The target was the bacterial HTH-type transcriptional repressor CzrA.

Target sequence: MTQGPERHAIPSDDALALVADRFRALADPLRLRLLRELMDGERSVQELVSRTGILQPSVSKHLAVLRAEGIVLRRPRGASVFYSIADPSVLELCEIVCRGLERRLSGHLEALSRPATRRSARR

Starting minibinder sequence: SKEERKLLWDLIIALLLGEYIVEESEDEEEKEYTRKAISEILKAYNEGKNEEAQKKIDEFIEWAIKVYMRVEEEQAQ

Computed backbone of the complex, before any changes:
Amino acid sequence: MTQGPERHAIPSDDALALVADRFRALADPLRLRLLRELMDGERSVQELVSRTGILQPSVSKHLAVLRAEGIVLRRPRGASVFYSIADPSVLELCEIVCRGLERRLSGHLEALSRPATRRSARR
Amino acid sequence: SKEERKLLWDLIIALLLGEYIVEESEDEEEKEYTRKAISEILKAYNEGKNEEAQKKIDEFIEWAIKVYMRVEEEQAQ
Repeated sequence: MTQGPERHAIPSDDALALVADRFRALADPLRLRLLRELMDGERSVQELVSRTGILQPSVSKHLAVLRAEGIVLRRPRGASVFYSIADPSVLELCEIVCRGLERRLSGHLEALSRPATRRSARR
Repeated sequence: SKEERKLLWDLIIALLLGEYIVEESEDEEEKEYTRKAISEILKAYNEGKNEEAQKKIDEFIEWAIKVYMRVEEEQAQ
């Protein structure tokens, strides 16, 4: 190491791929719904099913995606499995991203709220 | 605030579910219900009527999750 102990602010290609995967895991309405229920603390899989109406195989699949990206922690406890937010800063990240998406999605969905015949020519 | 944070999350969830249903459902009644529900949600939200928006969002999300899962299952077959 002959030089420059300082790192660039720009991540490497491998680090960018990891960041992209993490964002991809957050960009799903069912996964956001599950994270929403975990905001106030740990919940069992059964609680998440009951509170969201999402079927258990789907809850388990989505939690596995979130866990693989380090977003949630899985804690087996007897016959139950509990999940919690692994990194509270994910909630702040999601809030920032959600504000950006809100502007874009609101515009898109307001256009879709009009009769289709008027909107098809203007996309 | 904690309530405003939750409202934003729930709004985004509603908008993502709504976009999916409008684009992917083959049931025109579901699409029209979705368009109307989203329009009412956005009106309340943009007017700063946070409690009204939250109630409309909660009702829509409950219904929309069931539709989302049915449509997703149909496309997997």

All structures and changes in binding described here were predicted computationally, and none was measured.

The first trial combined Leu8→Val, Ile12→Val and Val22→Ala in the binder's first helix. On the target, Leu8 had rested against Cys98, Arg99 and Glu102, Ile12 against Cys98, Leu101 and Glu102, and Val22 only lightly against Leu112. With these replacements, recognition was predicted to continue essentially unaltered, so the starting design remained the parent, the best design so far. Val12 kept its partners, Val8 reached only Cys98, and Ala22 made no lasting contact. Modest shortening of these nonpolar side chains appeared tolerable.

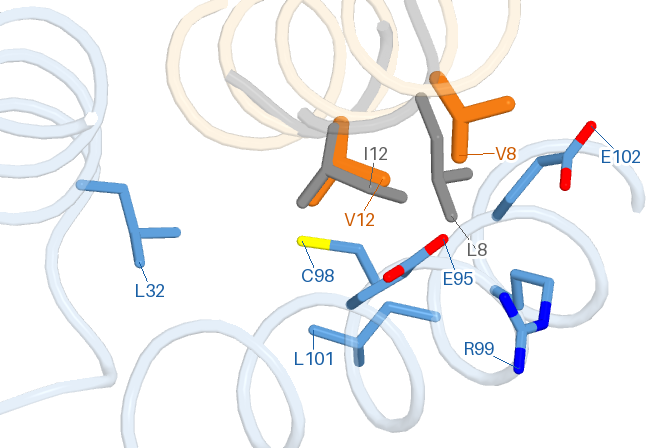
Ile12→Val and Leu8→Val, with old side chains in gray, new ones in orange, and target residues including Cys98, Arg99, Leu101 and Glu102 in blue. In every panel, a dashed line is a polar contact in that particular model; the text goes by what most predictions agree on, which may be fewer bonds.

The second trial made Leu15→Val and Glu23→Gln, further along that helix. Leu15 had lain against target Leu105 and Leu109, while Glu23 had grazed target His108. The model marked this as probably a neutral change. Val15 met target His108 and Leu109, and Gln23 had no stable partner, suggesting an exchange of comparable contacts.

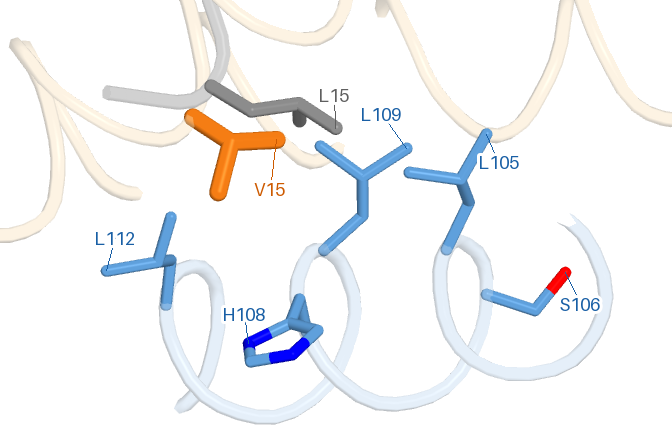
Leu15→Val beside target Leu105, His108 and Leu109.

The third trial introduced Arg5→Asn, Lys6→Gln and Leu17→Tyr in the first helix. Arg5 had touched target Glu95, and Leu17 target Pro29; Lys6 had formed a salt bridge with target Asp40 while lying against the like-charged target Arg36. The variant was predicted to bind far less strongly. It could not be placed reliably on the target, leaving no contacts to explain the loss.

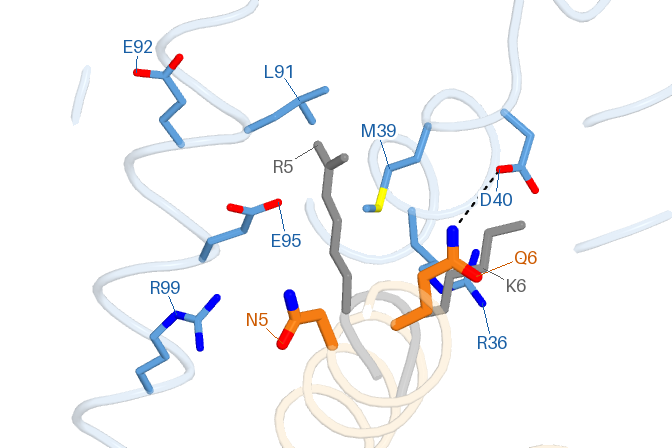
Lys6→Gln and Arg5→Asn with target Arg36, Asp40 and Glu95.

The fourth trial joined Arg5→Tyr and Asp10→Gln to Arg35→Lys in the second helix. Arg5 had contacted target Glu95, Asp10 had formed a salt bridge with target Arg36, and Arg35 had touched target Leu112 and Ser113, hydrogen-bonding to the former's backbone. Predicted binding worsened. Tyr5 gained target Met39 and hydrogen bonds to the target backbone at Leu91 and Glu95, but Gln10 lacked the salt bridge and Lys35 scarcely reached the target. These losses may together have outweighed the gain.

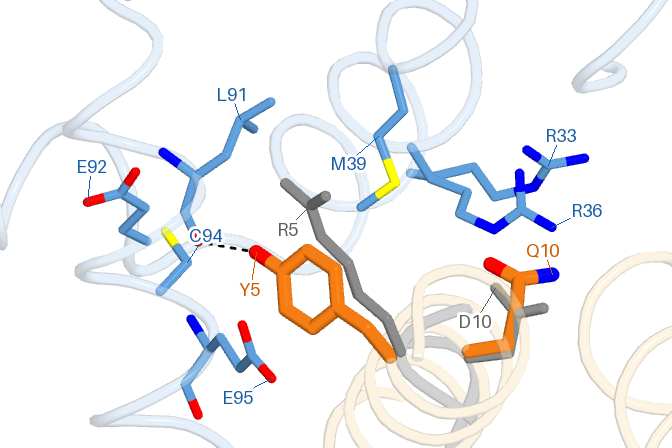
Arg5→Tyr and Asp10→Gln with target Arg36, Met39, Leu91 and Glu95.

The fifth trial tested Arg5→Leu, Lys6→Trp and Ile13→Gln. The old side chains had met, respectively, target Glu95, target Arg36 and Asp40, and target Leu32 and Arg33. With these replacements, recognition was expected to deteriorate. Leu5 kept its partner and Trp6 lay against target Arg36 and Met39, but target Asp40 lost its salt bridges to binder positions 2 and 6. Gln13 retained its neighbours and hydrogen-bonded to the backbone of target Pro29. The lost ion pairs, or the cost of burying an amide, could have been responsible.

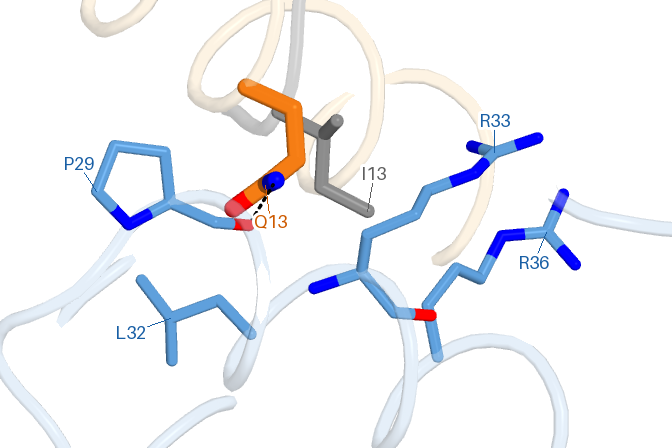
Ile13→Gln among target Pro29, Leu32 and Arg33.

The sixth trial comprised Lys6→Gln, Ile13→Asn and Glu19→Met. Lys6 had engaged target Arg36 and Asp40, Ile13 target Leu32 and Arg33, and Glu19 target His108. The prediction was of a poorer binder. Gln6 kept only Arg36, Met19 moved to target Leu109, and Asn13 traded its packing for a hydrogen bond to the target backbone at Pro29. Both amides at position 13 had thus accompanied losses, suggesting a nonpolar preference, although neither was tested alone.

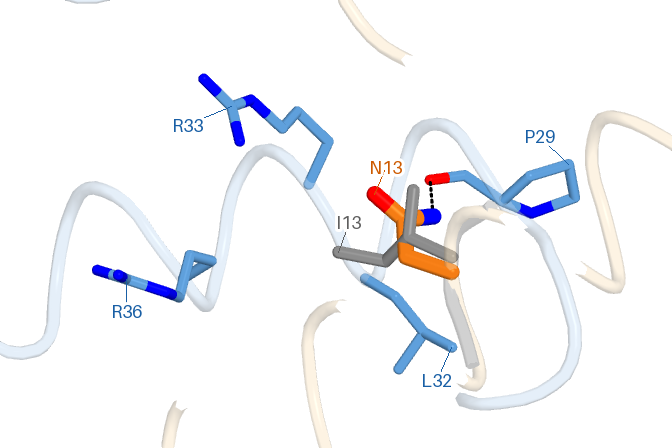
Ile13→Asn with target Pro29, Leu32 and Arg33.

The seventh trial made Lys6→Arg, Glu19→Asp and Glu23→Gln. Lys6 had adjoined target Arg36 and Asp40, and both glutamates had reached target His108, Glu23 only marginally. The variant was computed to bind about as strongly as the parent. Arg6 preserved both the salt bridge and the nearby like charge, Asp19 brushed target Leu112, and Gln23 stayed free. The glutamates' contacts therefore seemed dispensable.

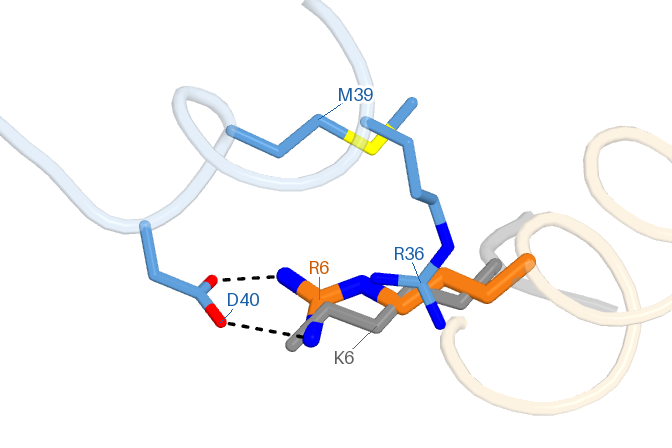
Lys6→Arg beside target Arg36, Met39 and Asp40.

The eighth trial paired Leu17→Tyr with Ile65→Asn in the third helix. Leu17 had touched target Pro29, and Ile65 target Leu30, Arg33 and Ile54. Modelled binding worsened greatly. Both new residues hydrogen-bonded to Arg33, and Tyr17 spread over Pro29, Leu30 and Arg33, but position 65 lost its packing and binder Lys6 its salt bridge. Hydrogen bonds were perhaps a poor substitute for nonpolar fit here.

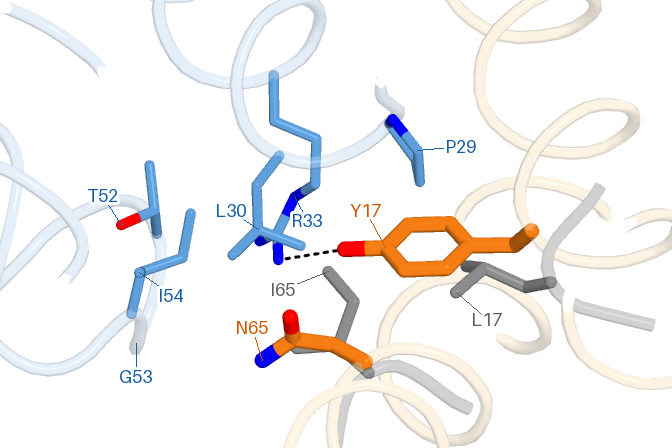
Ile65→Asn and Leu17→Tyr with target Pro29, Leu30, Arg33 and Ile54.

The ninth trial introduced Asp10→Trp and Ile12→Phe. Asp10 had paired with target Arg36, and Ile12 had sat among target Cys98, Leu101 and Glu102. With both replacements, recognition was predicted to deteriorate sharply. No dependable arrangement of the complex emerged, so crowding by the larger rings remained a conjecture.

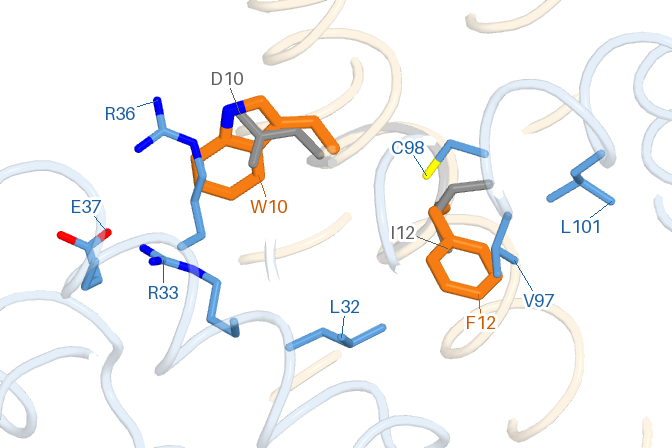
Ile12→Phe and Asp10→Trp with target Arg36, Cys98 and Leu101.

The tenth trial combined Glu19→Tyr, at a residue touching target His108, with Met69→Glu, at a third-helix residue touching target Ile54 and Leu55. The change was computed to be roughly neutral. Tyr19 met target Leu109. Glu69 kept the methionine's partners, reached target Leu30, and hydrogen-bonded to target Ser58 and the Leu55 backbone. Reduced packing by binder Ile12 and Ile65 may have offset these gains.

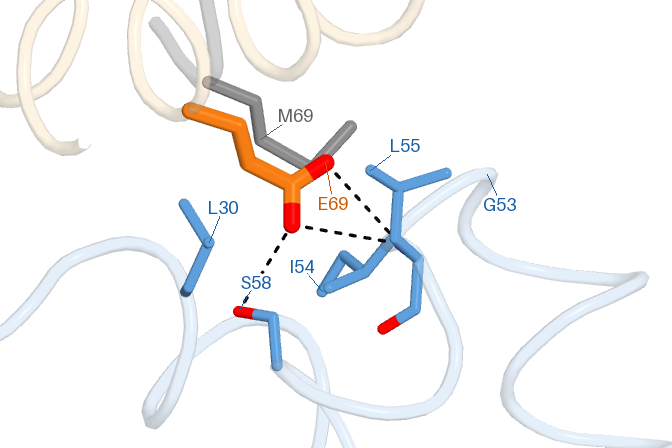
Met69→Glu beside target Leu30, Ile54, Leu55 and Ser58.

The eleventh trial made Ile12→Val and Asn46→Phe. Ile12 had contacted target Cys98, Leu101 and Glu102, while Asn46, in the second helix, had skimmed target Glu110. The variant was predicted to bind more strongly and became the parent. Val12 retained Cys98 and Leu101, and Phe46 lay across target Glu102, Leu105, Ser106 and Leu109. Covering this leucine-bearing helix with a ring plausibly helped, though the two replacements were not separated.

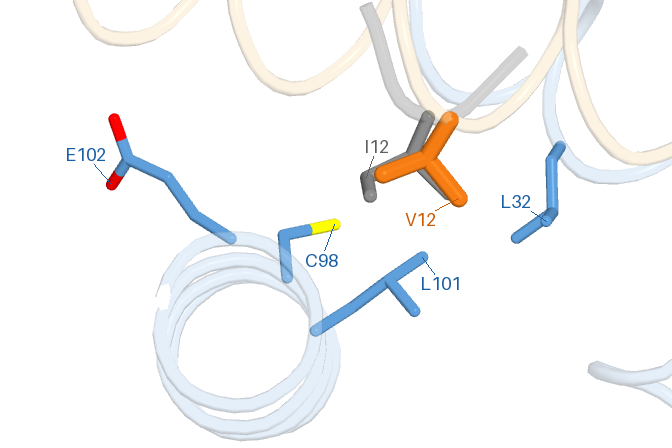
Ile12→Val among target Cys98, Leu101 and Glu102.

The twelfth trial applied Asp10→Asn and Tyr68→Asn to this parent. Asp10 had paired with target Arg36; Tyr68, in the third helix, had covered target Pro29 and Leu30 and hydrogen-bonded to target Asp28. Predicted binding fell steeply. Asn10 only grazed Arg36, and Asn68 only Leu30, so the loss probably reflected the weakening of two separate attachments.

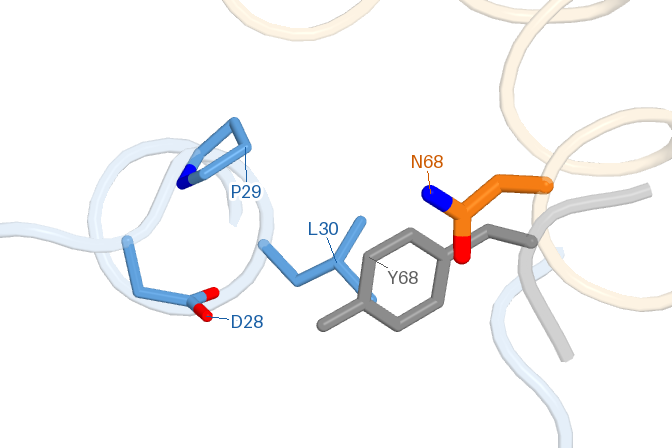
Tyr68→Asn with target Asp28, Pro29 and Leu30.

The thirteenth trial tested Asp10→Glu and Tyr45→Lys. Asp10 had engaged target Arg36, and Tyr45, in the second helix, had leaned on target Glu102 and hydrogen-bonded to it. With this pair, recognition was expected to deteriorate. Glu10 preserved the salt bridge, but Lys45 hardly reached Glu102, and binder Phe46 lost target Glu102 and Ser106. A complementary charge may have been unable to replace the aromatic packing.

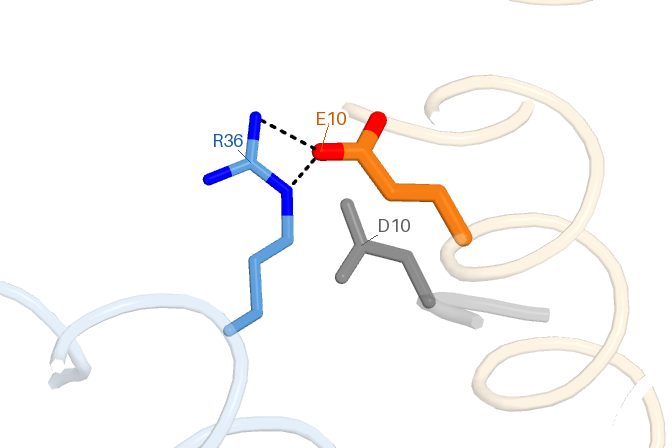
Asp10→Glu beside target Arg36.

The fourteenth trial introduced Leu8→Asn and Val12→Asn. Both old residues had touched target Cys98, with Leu8 also on target Arg99 and Glu102, and Val12 on target Leu101. The model indicated a worse binder. Asn8 made no lasting contact, Asn12 kept only Cys98, and binder Phe46 lost part of its packing. Short amides, which favor water, presumably suited this patch poorly.

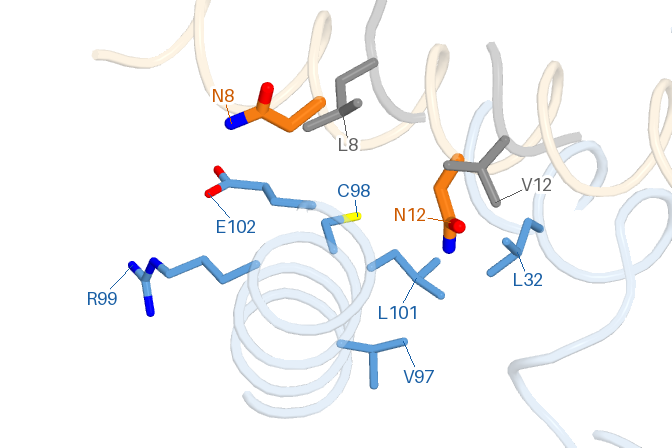
Val12→Asn and Leu8→Asn with target Cys98, Arg99, Leu101 and Glu102.

The fifteenth trial paired Phe46→Leu with Met69→Glu. Phe46 had spanned target Glu102, Leu105, Ser106 and Leu109, and Met69 target Ile54 and Leu55. The variant was predicted to bind about as strongly as the parent. Leu46 reached only Leu109, while Glu69 again added hydrogen bonds to target Ser58 and the Leu55 backbone. A loss and a gain may have cancelled.

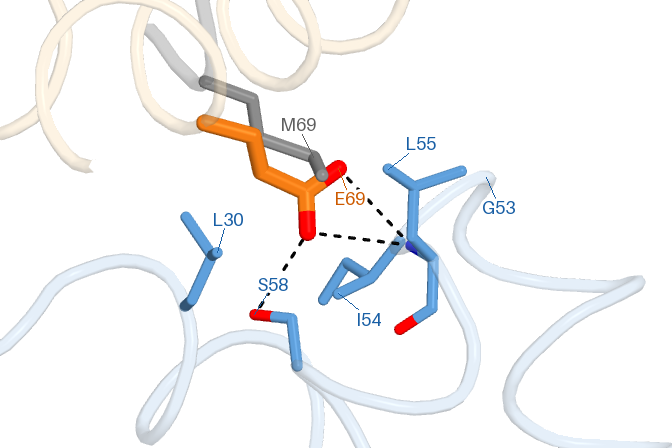
Met69→Glu with target Ile54, Leu55 and Ser58.

The sixteenth trial made Asp10→Ser and Leu15→Val. Asp10 had formed its salt bridge with target Arg36, while Leu15 in this parent had only brushed target Leu101 and Leu105. Computed binding held. Ser10 hydrogen-bonded to Arg36 and Val15 settled against Leu105, suggesting that a neutral polar contact could stand in for the salt bridge.

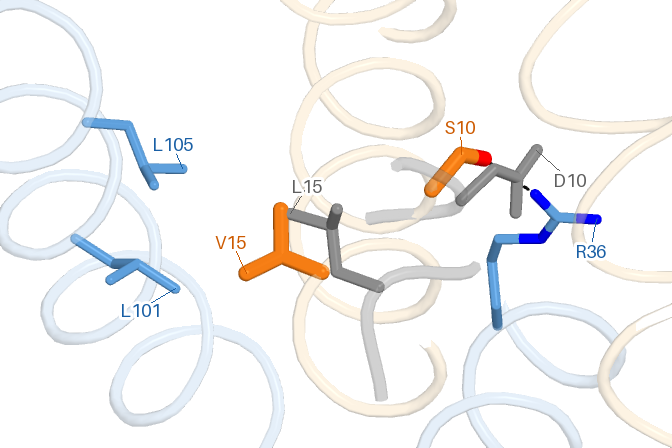
Asp10→Ser and Leu15→Val with target Arg36, Leu101 and Leu105.

The seventeenth trial combined Lys6→Leu and Gln54→Arg. Lys6 had paired with target Asp40 beside target Arg36; Gln54, in the third helix, had lacked a stable partner. With these replacements, recognition was predicted to improve, and both passed into the parent. Leu6 lay against target Arg36 and Met39, possibly exchanging repulsion for nonpolar contact. However, binder Arg54 brought another positive charge near Arg36, so the contacts explained the gain only partly.

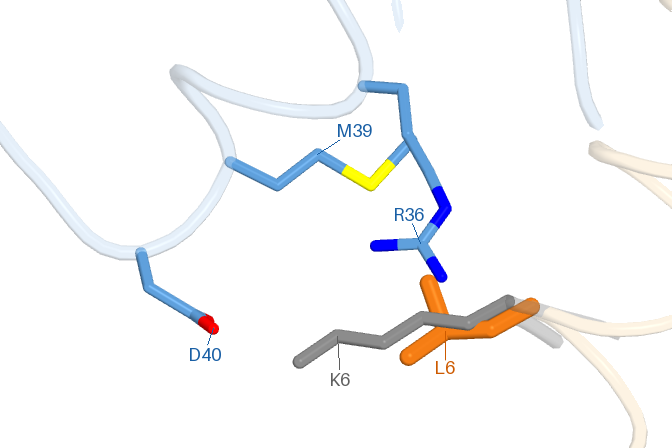
Lys6→Leu beside target Arg36, Met39 and Asp40.

The eighteenth trial comprised Arg5→Phe, Trp9→Phe and Met69→Glu. Arg5 had formed a salt bridge with target Glu95, and Met69 had touched target Ile54 and Leu55. Trp9 had sat among target Arg36, Met39, Leu91 and Cys94, hydrogen-bonding to the target backbone at Leu32. The prediction was of a better binder, which became the parent. Phe5 met Met39 and Glu95, Phe9 contacted Leu32, Arg36, Met39 and Cys94, and Glu69 added its hydrogen bonds to target Ser58 and the Leu55 backbone. Aromatic packing around Met39 and these polar bonds may both have contributed, although Glu69 had previously appeared only in neutral variants.

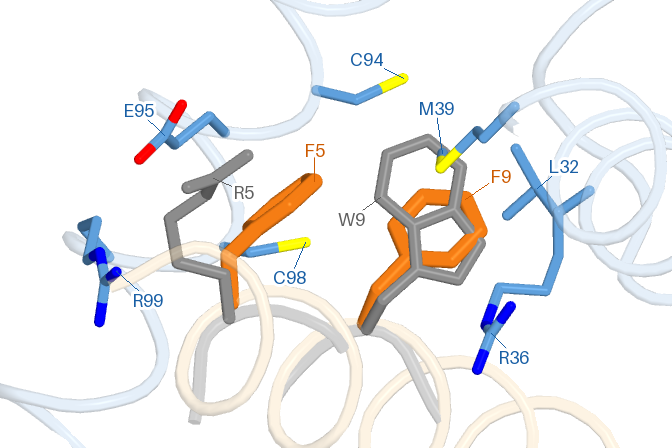
Trp9→Phe and Arg5→Phe with target Leu32, Arg36, Met39, Cys94 and Glu95.

The nineteenth trial tested Lys2→His and Leu8→Ile. Lys2 had formed a salt bridge with target Asp40, and Leu8 had rested on target Cys98, Arg99 and Glu102. The variant was expected to bind less strongly. His2 found no lasting partner, Ile8 shifted from Arg99 to target Leu101, and binder Val12 and Tyr45 lost their packing. Either the missing salt bridge or disturbance by the β-branched isoleucine could have accounted for this.

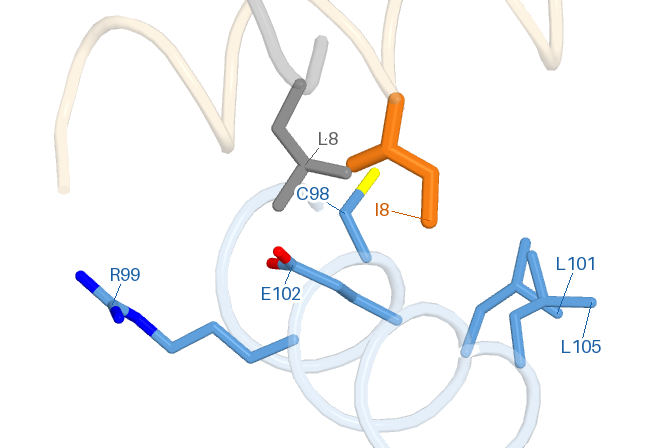
Leu8→Ile among target Cys98, Arg99, Leu101 and Glu102.

The best design overall came from the eighteenth trial and was predicted to bind far better than the start, with a confidently modelled interface. It carried Arg5→Phe, Lys6→Leu, Trp9→Phe, Ile12→Val, Asn46→Phe, Gln54→Arg and Met69→Glu.

Final sequence: SKEEFLLLFDLVIALLLGEYIVEESEDEEEKEYTRKAISEILKAYFEGKNEEARKKIDEFIEWAIKVYERVEEEQAQ

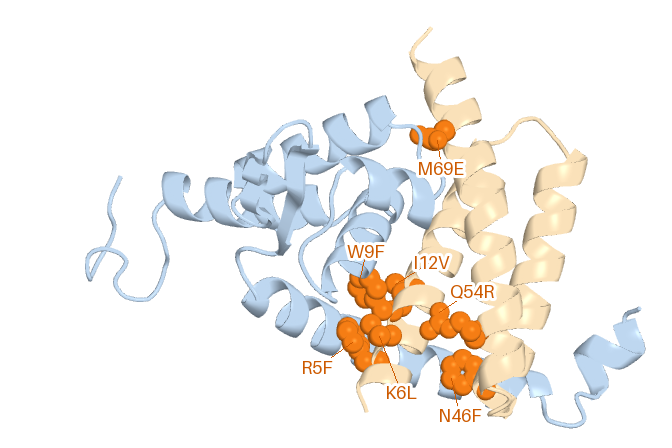
The final complex, with the target in pale blue, the binder in pale orange, and side chains that differ from the start as orange spheres.

Because replacements always came in groups, preferences at single positions remained inferences. The predictions favored a largely nonpolar face on the binder's first helix: Phe5, Leu6 and Phe9 around target Arg36 and Met39, Leu8 and Val12 against target Cys98, Ile13 against target Leu32 and Arg33, and Leu16 and Leu17 at target Pro29. They favored aromatic Tyr45 and Phe46 along the target helix from Glu102 to Leu109, with Ile65 on target Ile54 and Tyr68 over target Pro29 and Leu30. Polar binder residues suited sites with a definite partner: Lys2 with target Asp40, aspartate or serine at position 10 with target Arg36, and Glu69 with target Ser58 and the Leu55 backbone. The predictions disfavored combinations that put amides at binder positions 8, 10, 12, 13, 65 or 68, large rings at 10, 12 or 17, or lysine at 45, even where new hydrogen bonds formed.